Student: How does a nanobody grip a site that mixes exposed hydrophobic side chains with charged ones? The target is the archaeal ribosome assembly factor SBDS.

Target: MTSAEHQKMLNSLAITLESQGITITHIDIAEMPEYFDEKYRSLPKPKERDGQTPDLEGMKGALRHLGEVKTYIKDDPNINAQLKAFTGREMNGKDIPLHIAVPKELKKELEKKLYKLGLYEKCKKGSIRIWS

Starting nanobody: QVQLQESGGGLVQPGGSLRLSCAASGRTFRRYLGSWFRQAPGKEREFVAVAPWRGRSPFYADSVQGRFTVSRDDAKNTVYLQMNSLKPEDTAVYYCAILDIDDDGDEPTYWGQGTQVTVSA

The predicted pose of the binder on its target:
Amino acid sequence: MTSAEHQKMLNSLAITLESQGITITHIDIAEMPEYFDEKYRSLPKPKERDGQTPDLEGMKGALRHLGEVKTYIKDDPNINAQLKAFTGREMNGKDIPLHIAVPKELKKELEKKLYKLGLYEKCKKGSIRIWS
Amino acid sequence: QVQLQESGGGLVQPGGSLRLSCAASGRTFRRYLGSWFRQAPGKEREFVAVAPWRGRSPFYADSVQGRFTVSRDDAKNTVYLQMNSLKPEDTAVYYCAILDIDDDGDEPTYWGQGTQVTVSA
């Protein structure tokens, strides 16, 4: 179930990623367009990858980037499958980066989850970035 | 059937300018990433510039930032690359590509045939 908090954070993530040179191409607005900058409101929804759909997609030059907002970690039954699906893909021989936005109080919990899933090396090389 | 046709390449001296054009035919695109890539002999193809649709900012590779300008004319379904202050290092075959954001995949949807740019003293 999508919350207003989730949607507001998704808009903030999109704006942040654009400041990094990423053009947002797809974004999942869950019937709450009032929380989003006008330029995002008509974009298509992101595409499914390995049974999972990210909250946004973008492009930096020729490289696709994915984005996901998590407002809870411990009780999310799907998070392991999502993290694996979103971090297991390459484009032109390079990892497709995953950007994860979380509230500050959940950052350490997310880092522990990523470590337990064997994704720490991708975090170190910048293929996974956490925004809080 | 979509076709991309580049034009405007050629031989130019260092410090010179060229303007490349990429005309798309076969259908009208609304929201797409119009981009330029280049490939020098013996090197991998590299990203140069991207012109997103209206209301979004273009993006450039560091090596061309400040010297190249990408733009588009939606009425003509055409993407442009204005190349100023050209250097011998800019010598390459230049390709245009279109990524339609409604298509599947992680690659540009359509590619042109390429146009040669040679910068030589």

Tutor: It has to cover the greasy parts while leaving the charges a partner or water. The structures and binding effects here are model predictions, and experiments might disagree. Numbering is sequential along each chain, not an antibody scheme.

Student: After R56Q+P58T, how well does this binder bind?

Tutor: Probably better, so both substitutions stay. In CDR2, Q56 keeps the arginine's hydrogen bond to the target's K39 backbone but loses its salt bridge to target E18. Position 58 makes no steady contact either way. Removing a positive charge beside a lysine may help, but neither substitution is isolated.

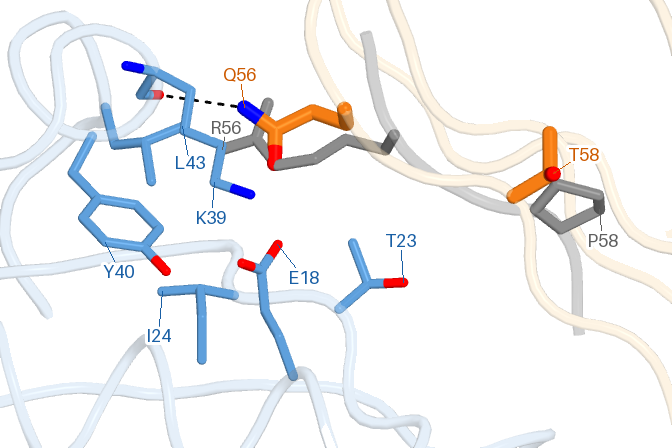
R56Q+P58T near target E18, K39 and Y40, with old side chains gray, new ones orange and target residues blue. Only one of the repeated predictions is pictured each time, with dashes for its possible hydrogen bonds; the description keeps to bonds found in a majority of the models.

Student: Is Q56I+L99W harmful or helpful?

Tutor: Very harmful, apparently, with no reliable pose predicted. Isoleucine cannot reproduce glutamine's side-chain hydrogen bonding, and tryptophan may be too bulky where CDR3's L99 rests on target M59. Either could be responsible.

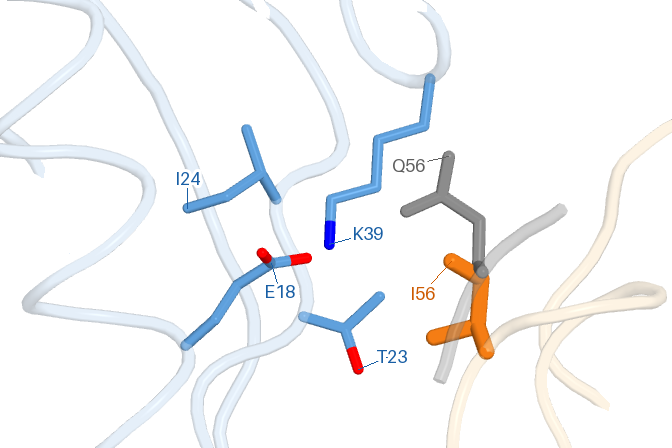
Q56I near target E18, I24 and K39.

Student: I'm worried L33A might wreck binding. Should I be?

Tutor: Yes, binding is predicted to worsen greatly, and the pose becomes uncertain. CDR1's L33 lies against target T23 and M59, and alanine is presumably too short to cover that patch.

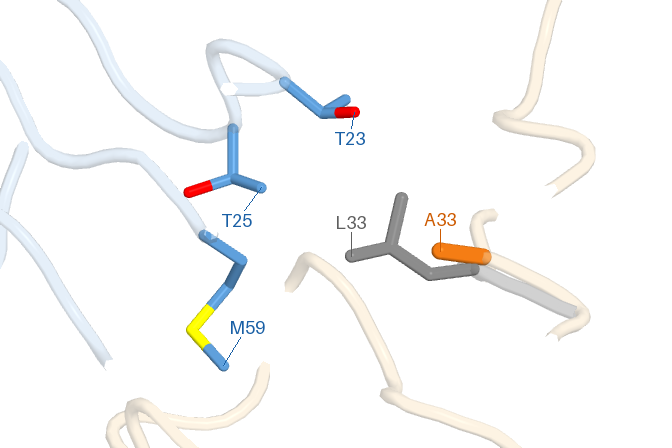
L33A, overlaid on the earlier pose, with target T23, T25 and M59.

Student: Tell me plainly whether G105V helps or harms.

Tutor: It is predicted to harm. This CDR3 position's backbone hydrogen bond moves from target K47 to R64, while the binder's I101 leaves target P44 and its E107 leaves target M91. Valine may restrict a bend that glycine allows.

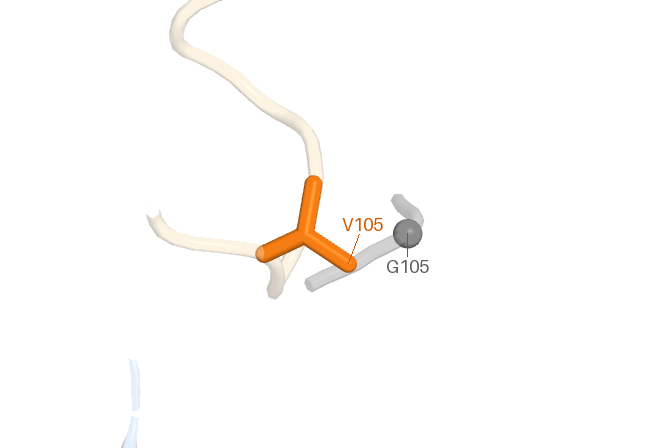
G105V, with the old binder overlaid on the new pose and no target residue close enough to draw.

Student: Does S57Y+F59T make the binder stick better?

Tutor: No, predicted binding is worse. CDR2's F59 covers target E18, G21, I22 and T23, whereas threonine only grazes G21. Y57 merely brushes target E18 and K39, so it seems not to replace the lost ring.

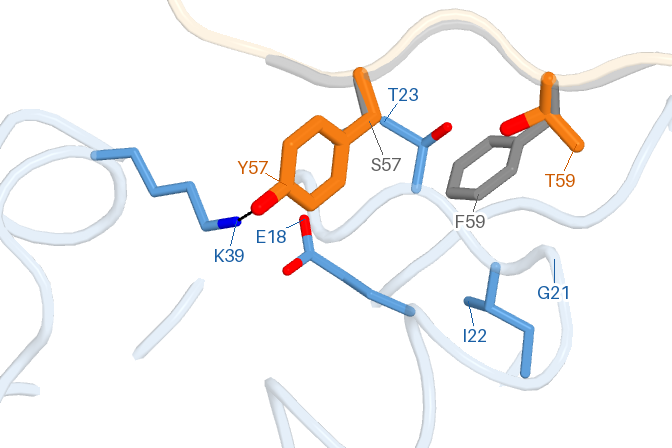
S57Y+F59T near target E18, G21, I22, T23 and K39.

Student: How well does it bind with just F59L?

Tutor: Probably about as well as the best design so far, which stays unchanged. The pose shifts, leaving leucine in faint contact with target N92 and K94, while the binder's framework F47 picks up target N92. New contacts may offset the lost ones, so the ring looks dispensable.

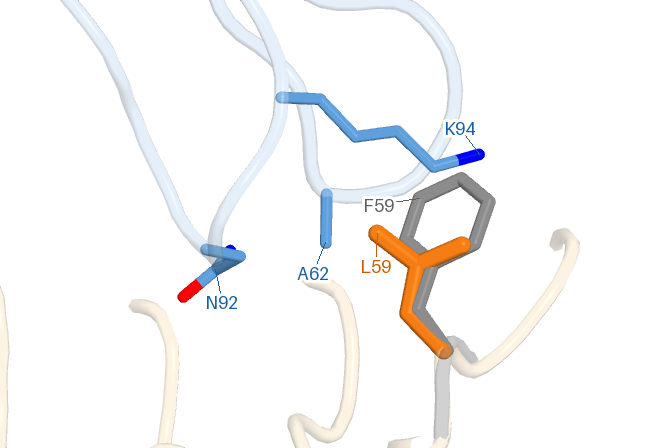
F59L near target A62, N92 and K94, with the old binder overlaid on the new pose.

Student: Is V50I+E107T harmful or helpful?

Tutor: Strongly harmful, apparently, and no trustworthy pose emerges. CDR2's V50 only skims target T23, and CDR3's E107 leans on target M91. Crowding at 50 or losing a long acidic side chain near target lysine and arginine could each explain it.

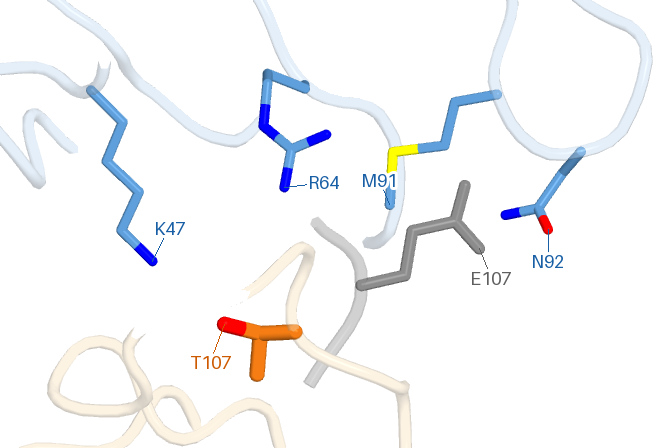
E107T near target K47, R64 and M91.

Student: Should I worry about G55L+G105D?

Tutor: Yes, predicted binding falls sharply. In CDR2, L55 loses glycine's faint contact with target K39, while D105 keeps the backbone hydrogen bond to target K47. Such small contact changes don't explain the drop, though replacing two glycines might strain the loops.

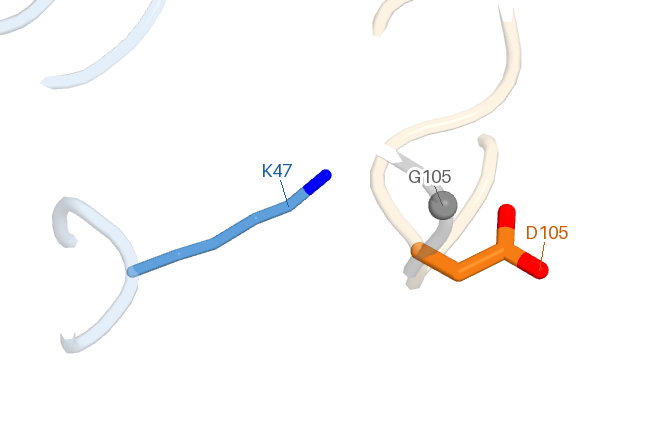
G105D beside target K47.

Student: Plainly, does L99R+D106R+E107S help or harm?

Tutor: It is predicted to harm badly, leaving no dependable pose. Arginine replaces the leucine on target M59, and CDR3 loses two acids, including D106, which pairs with target R89. Together they make the loop much more positive beside basic residues, a plausible cause.

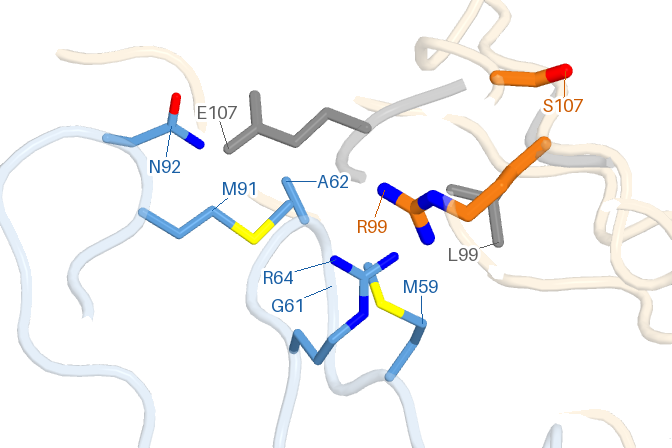
L99R and E107S, overlaid on the earlier pose, near target M59, R64 and M91.

Student: Does W53V improve binding?

Tutor: No, the prediction is far worse, without a settled pose. CDR2's W53 sits against target L43. Valine may lose that contact without offering a loop shape that compensates.

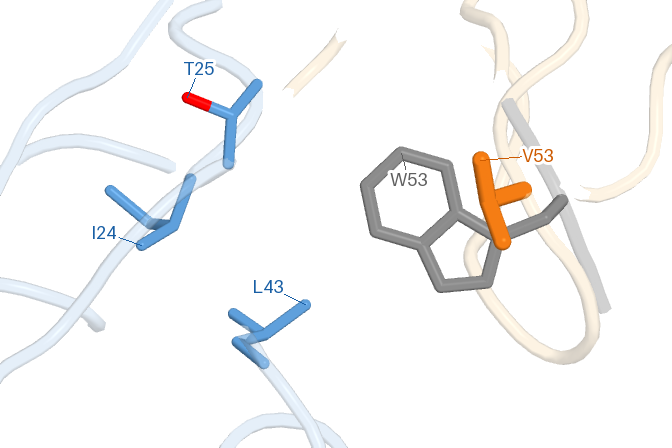
W53V, overlaid on the earlier pose, with target I24, T25 and L43.

Student: After Q56E+S57Q, how well does it bind?

Tutor: Probably less well. Q57 gains a hydrogen bond to target E18, but E56 loses the one to the target's K39 backbone. Glutamate cannot donate hydrogen bonds as glutamine does, and E18 may repel it.

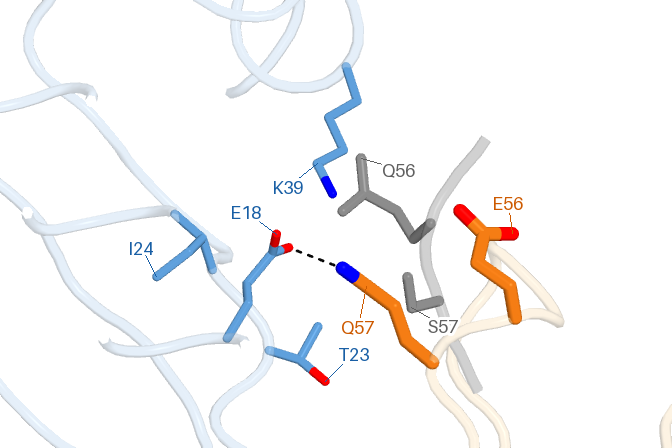
Q56E+S57Q near target E18, I24 and K39.

Student: Is D106R alone harmful or helpful?

Tutor: Helpful, apparently, and it joins the best design so far. Aspartate's salt bridge to target R89 and backbone hydrogen bond to target R64 both go, and arginine hardly reaches target K47. The contacts don't explain the gain, but the reversal alone evidently doesn't account for the triple substitution's drop.

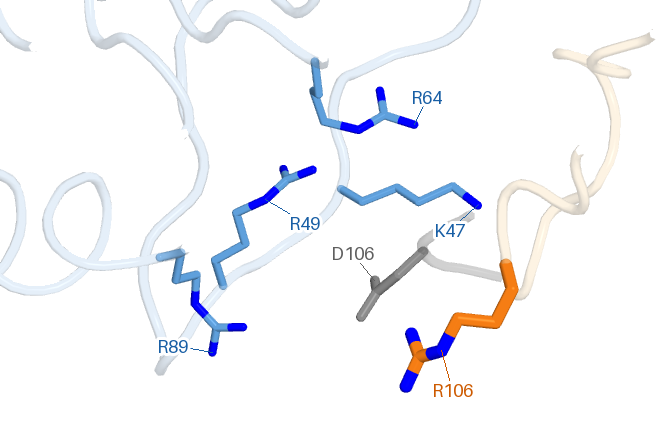
D106R near target K47, R49, R64 and R89.

Student: I'm worried about P108T. Should I be?

Tutor: Yes, binding is predicted to be much weaker, and the pose is unresolved. P108 has no steady target contact, so any effect is probably indirect, perhaps through the shape of CDR3 in this particular sequence.

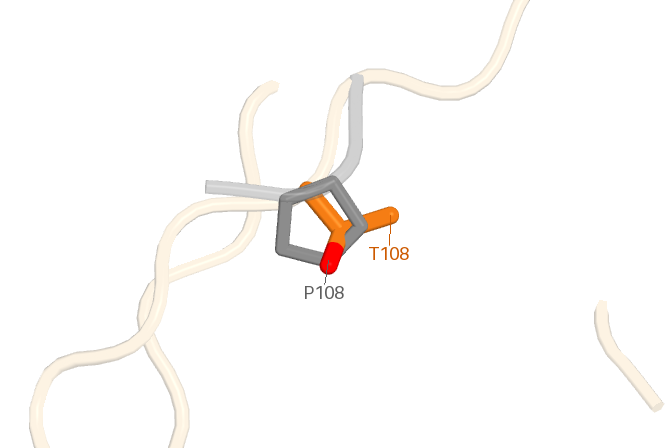
P108T, overlaid on the earlier pose, with no target residue close enough to draw.

Student: Tell me whether W53P helps or harms.

Tutor: It is predicted to help, and it is carried forward. Proline keeps the contact with target L43 but gives up T25. The binder's Q56 now meets target E18 and hydrogen-bonds to the target's I24 backbone, and its R31 reaches target P44. Since valine fares so poorly, proline's backbone constraint probably matters more than its smaller size.

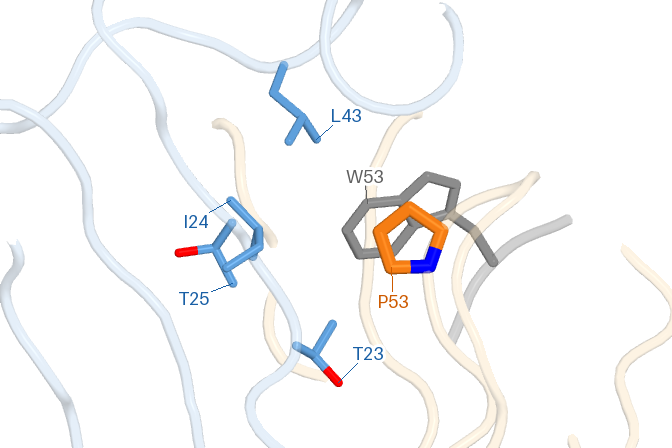
W53P near target I24, T25 and L43.

Student: Does P53W+D104S make it stick better?

Tutor: No, predicted binding is far worse. Tryptophan still touches target L43, but those new Q56 and R31 contacts vanish. CDR3's position 104 just grazes target K47 before and after, though losing its charge may add to the cost.

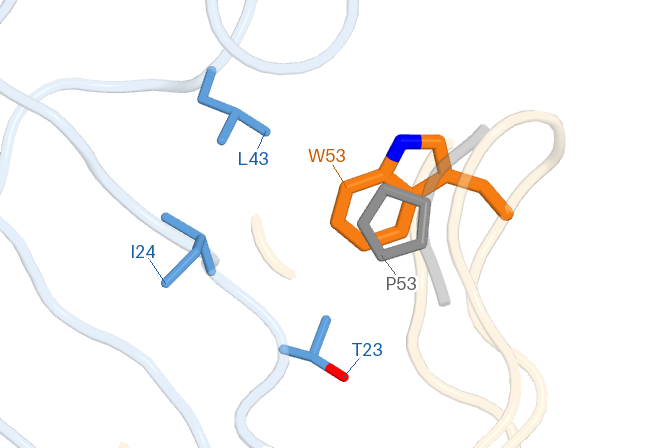
P53W near target T23, I24 and L43.

Student: After R106D+P108T+T109W, how well does it bind?

Tutor: Probably better, and all three stay. D106 forms a salt bridge with target K47, replacing an arginine uncomfortably near target R89. W109 covers target M59 and A62, where threonine made no steady contact, and the binder's E107 gains target H26 and a salt bridge to R64. T108 still has no steady contact. No substitution earns the credit alone, but P108T's effect seems to depend on its neighbours.

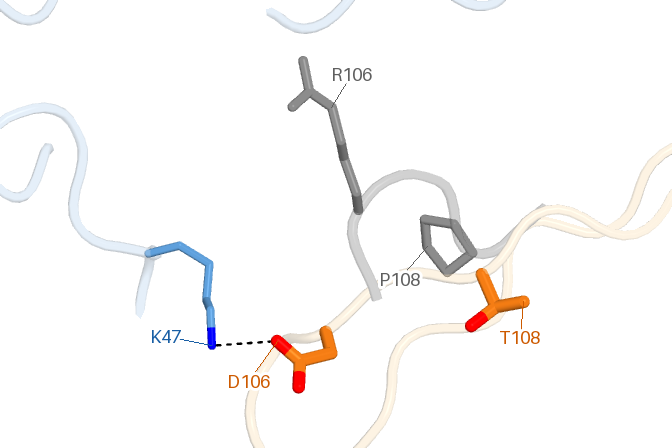
R106D and P108T with target K47, the old binder overlaid on the new pose.

Student: Is Q56G+E107A harmful or helpful?

Tutor: Very harmful, apparently. Q56 nestles among target E18, I24, K39 and Y40, whereas glycine scarcely touches K39. Alanine loses E107's hold on target H26 and its salt bridge to R64. Both losses probably count, in unknown shares.

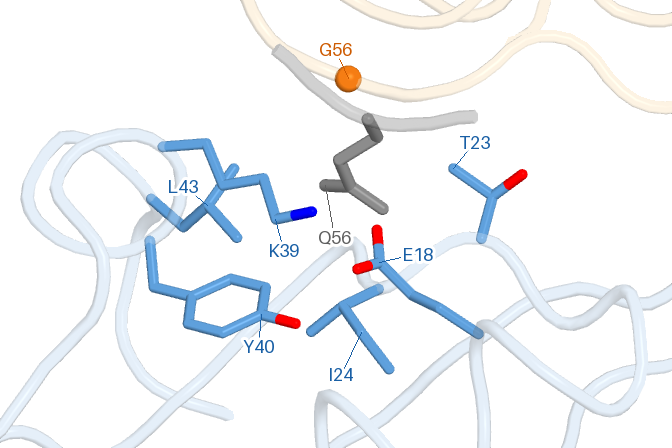
Q56G near target E18, I24, K39 and Y40.

Student: Might G55R wreck binding?

Tutor: No, it seems to leave predicted binding about the same, so it isn't kept. Arginine gains a salt bridge with target E38 and lies along target K39. Solvent exposure or lost backbone freedom may cancel the benefit.

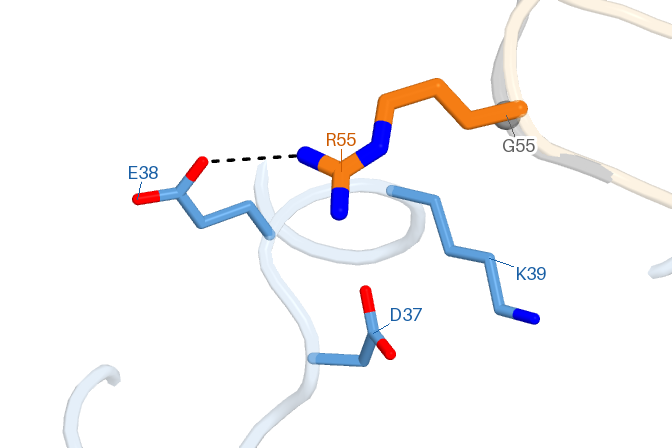
G55R near target D37, E38 and K39.

Student: Which design is best overall?

Tutor: The one carrying W53P+R56Q+P58T+P108T+T109W, with D106 restored. It is predicted to bind far better than the start, with a confidently modelled interface.

Final nanobody: QVQLQESGGGLVQPGGSLRLSCAASGRTFRRYLGSWFRQAPGKEREFVAVAPPRGQSTFYADSVQGRFTVSRDDAKNTVYLQMNSLKPEDTAVYYCAILDIDDDGDETWYWGQGTQVTVSA

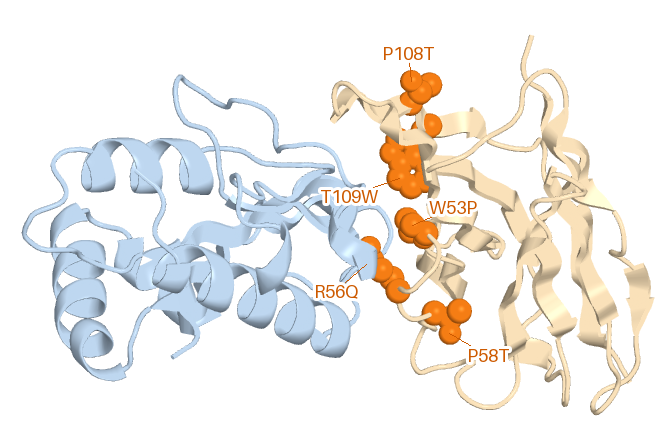
The whole final complex, with the target pale blue, the binder pale orange and side chains that differ from the start as orange spheres.

Student: So what does this target want from a binder?

Tutor: The predictions favor hydrophobic cover over target T23, T25, M59 and A62, supplied by the binder's L33, F37, L99, I101 and W109. In CDR2 they favor proline at 53 and a neutral, hydrogen-bonding glutamine at 56 that reaches the target's I24 backbone. In CDR3, the best design pairs D106 and E107 with target K47 and R64, although the preferred charge at 106 depends on context.

They disfavor shrinking L33, valine at 53 or 105, and P108T on its own. Replacing Q56, L99 or E107 also looks risky, though that evidence comes only from combined substitutions. An extra salt bridge by itself, as at 55, is no promise of better predicted binding.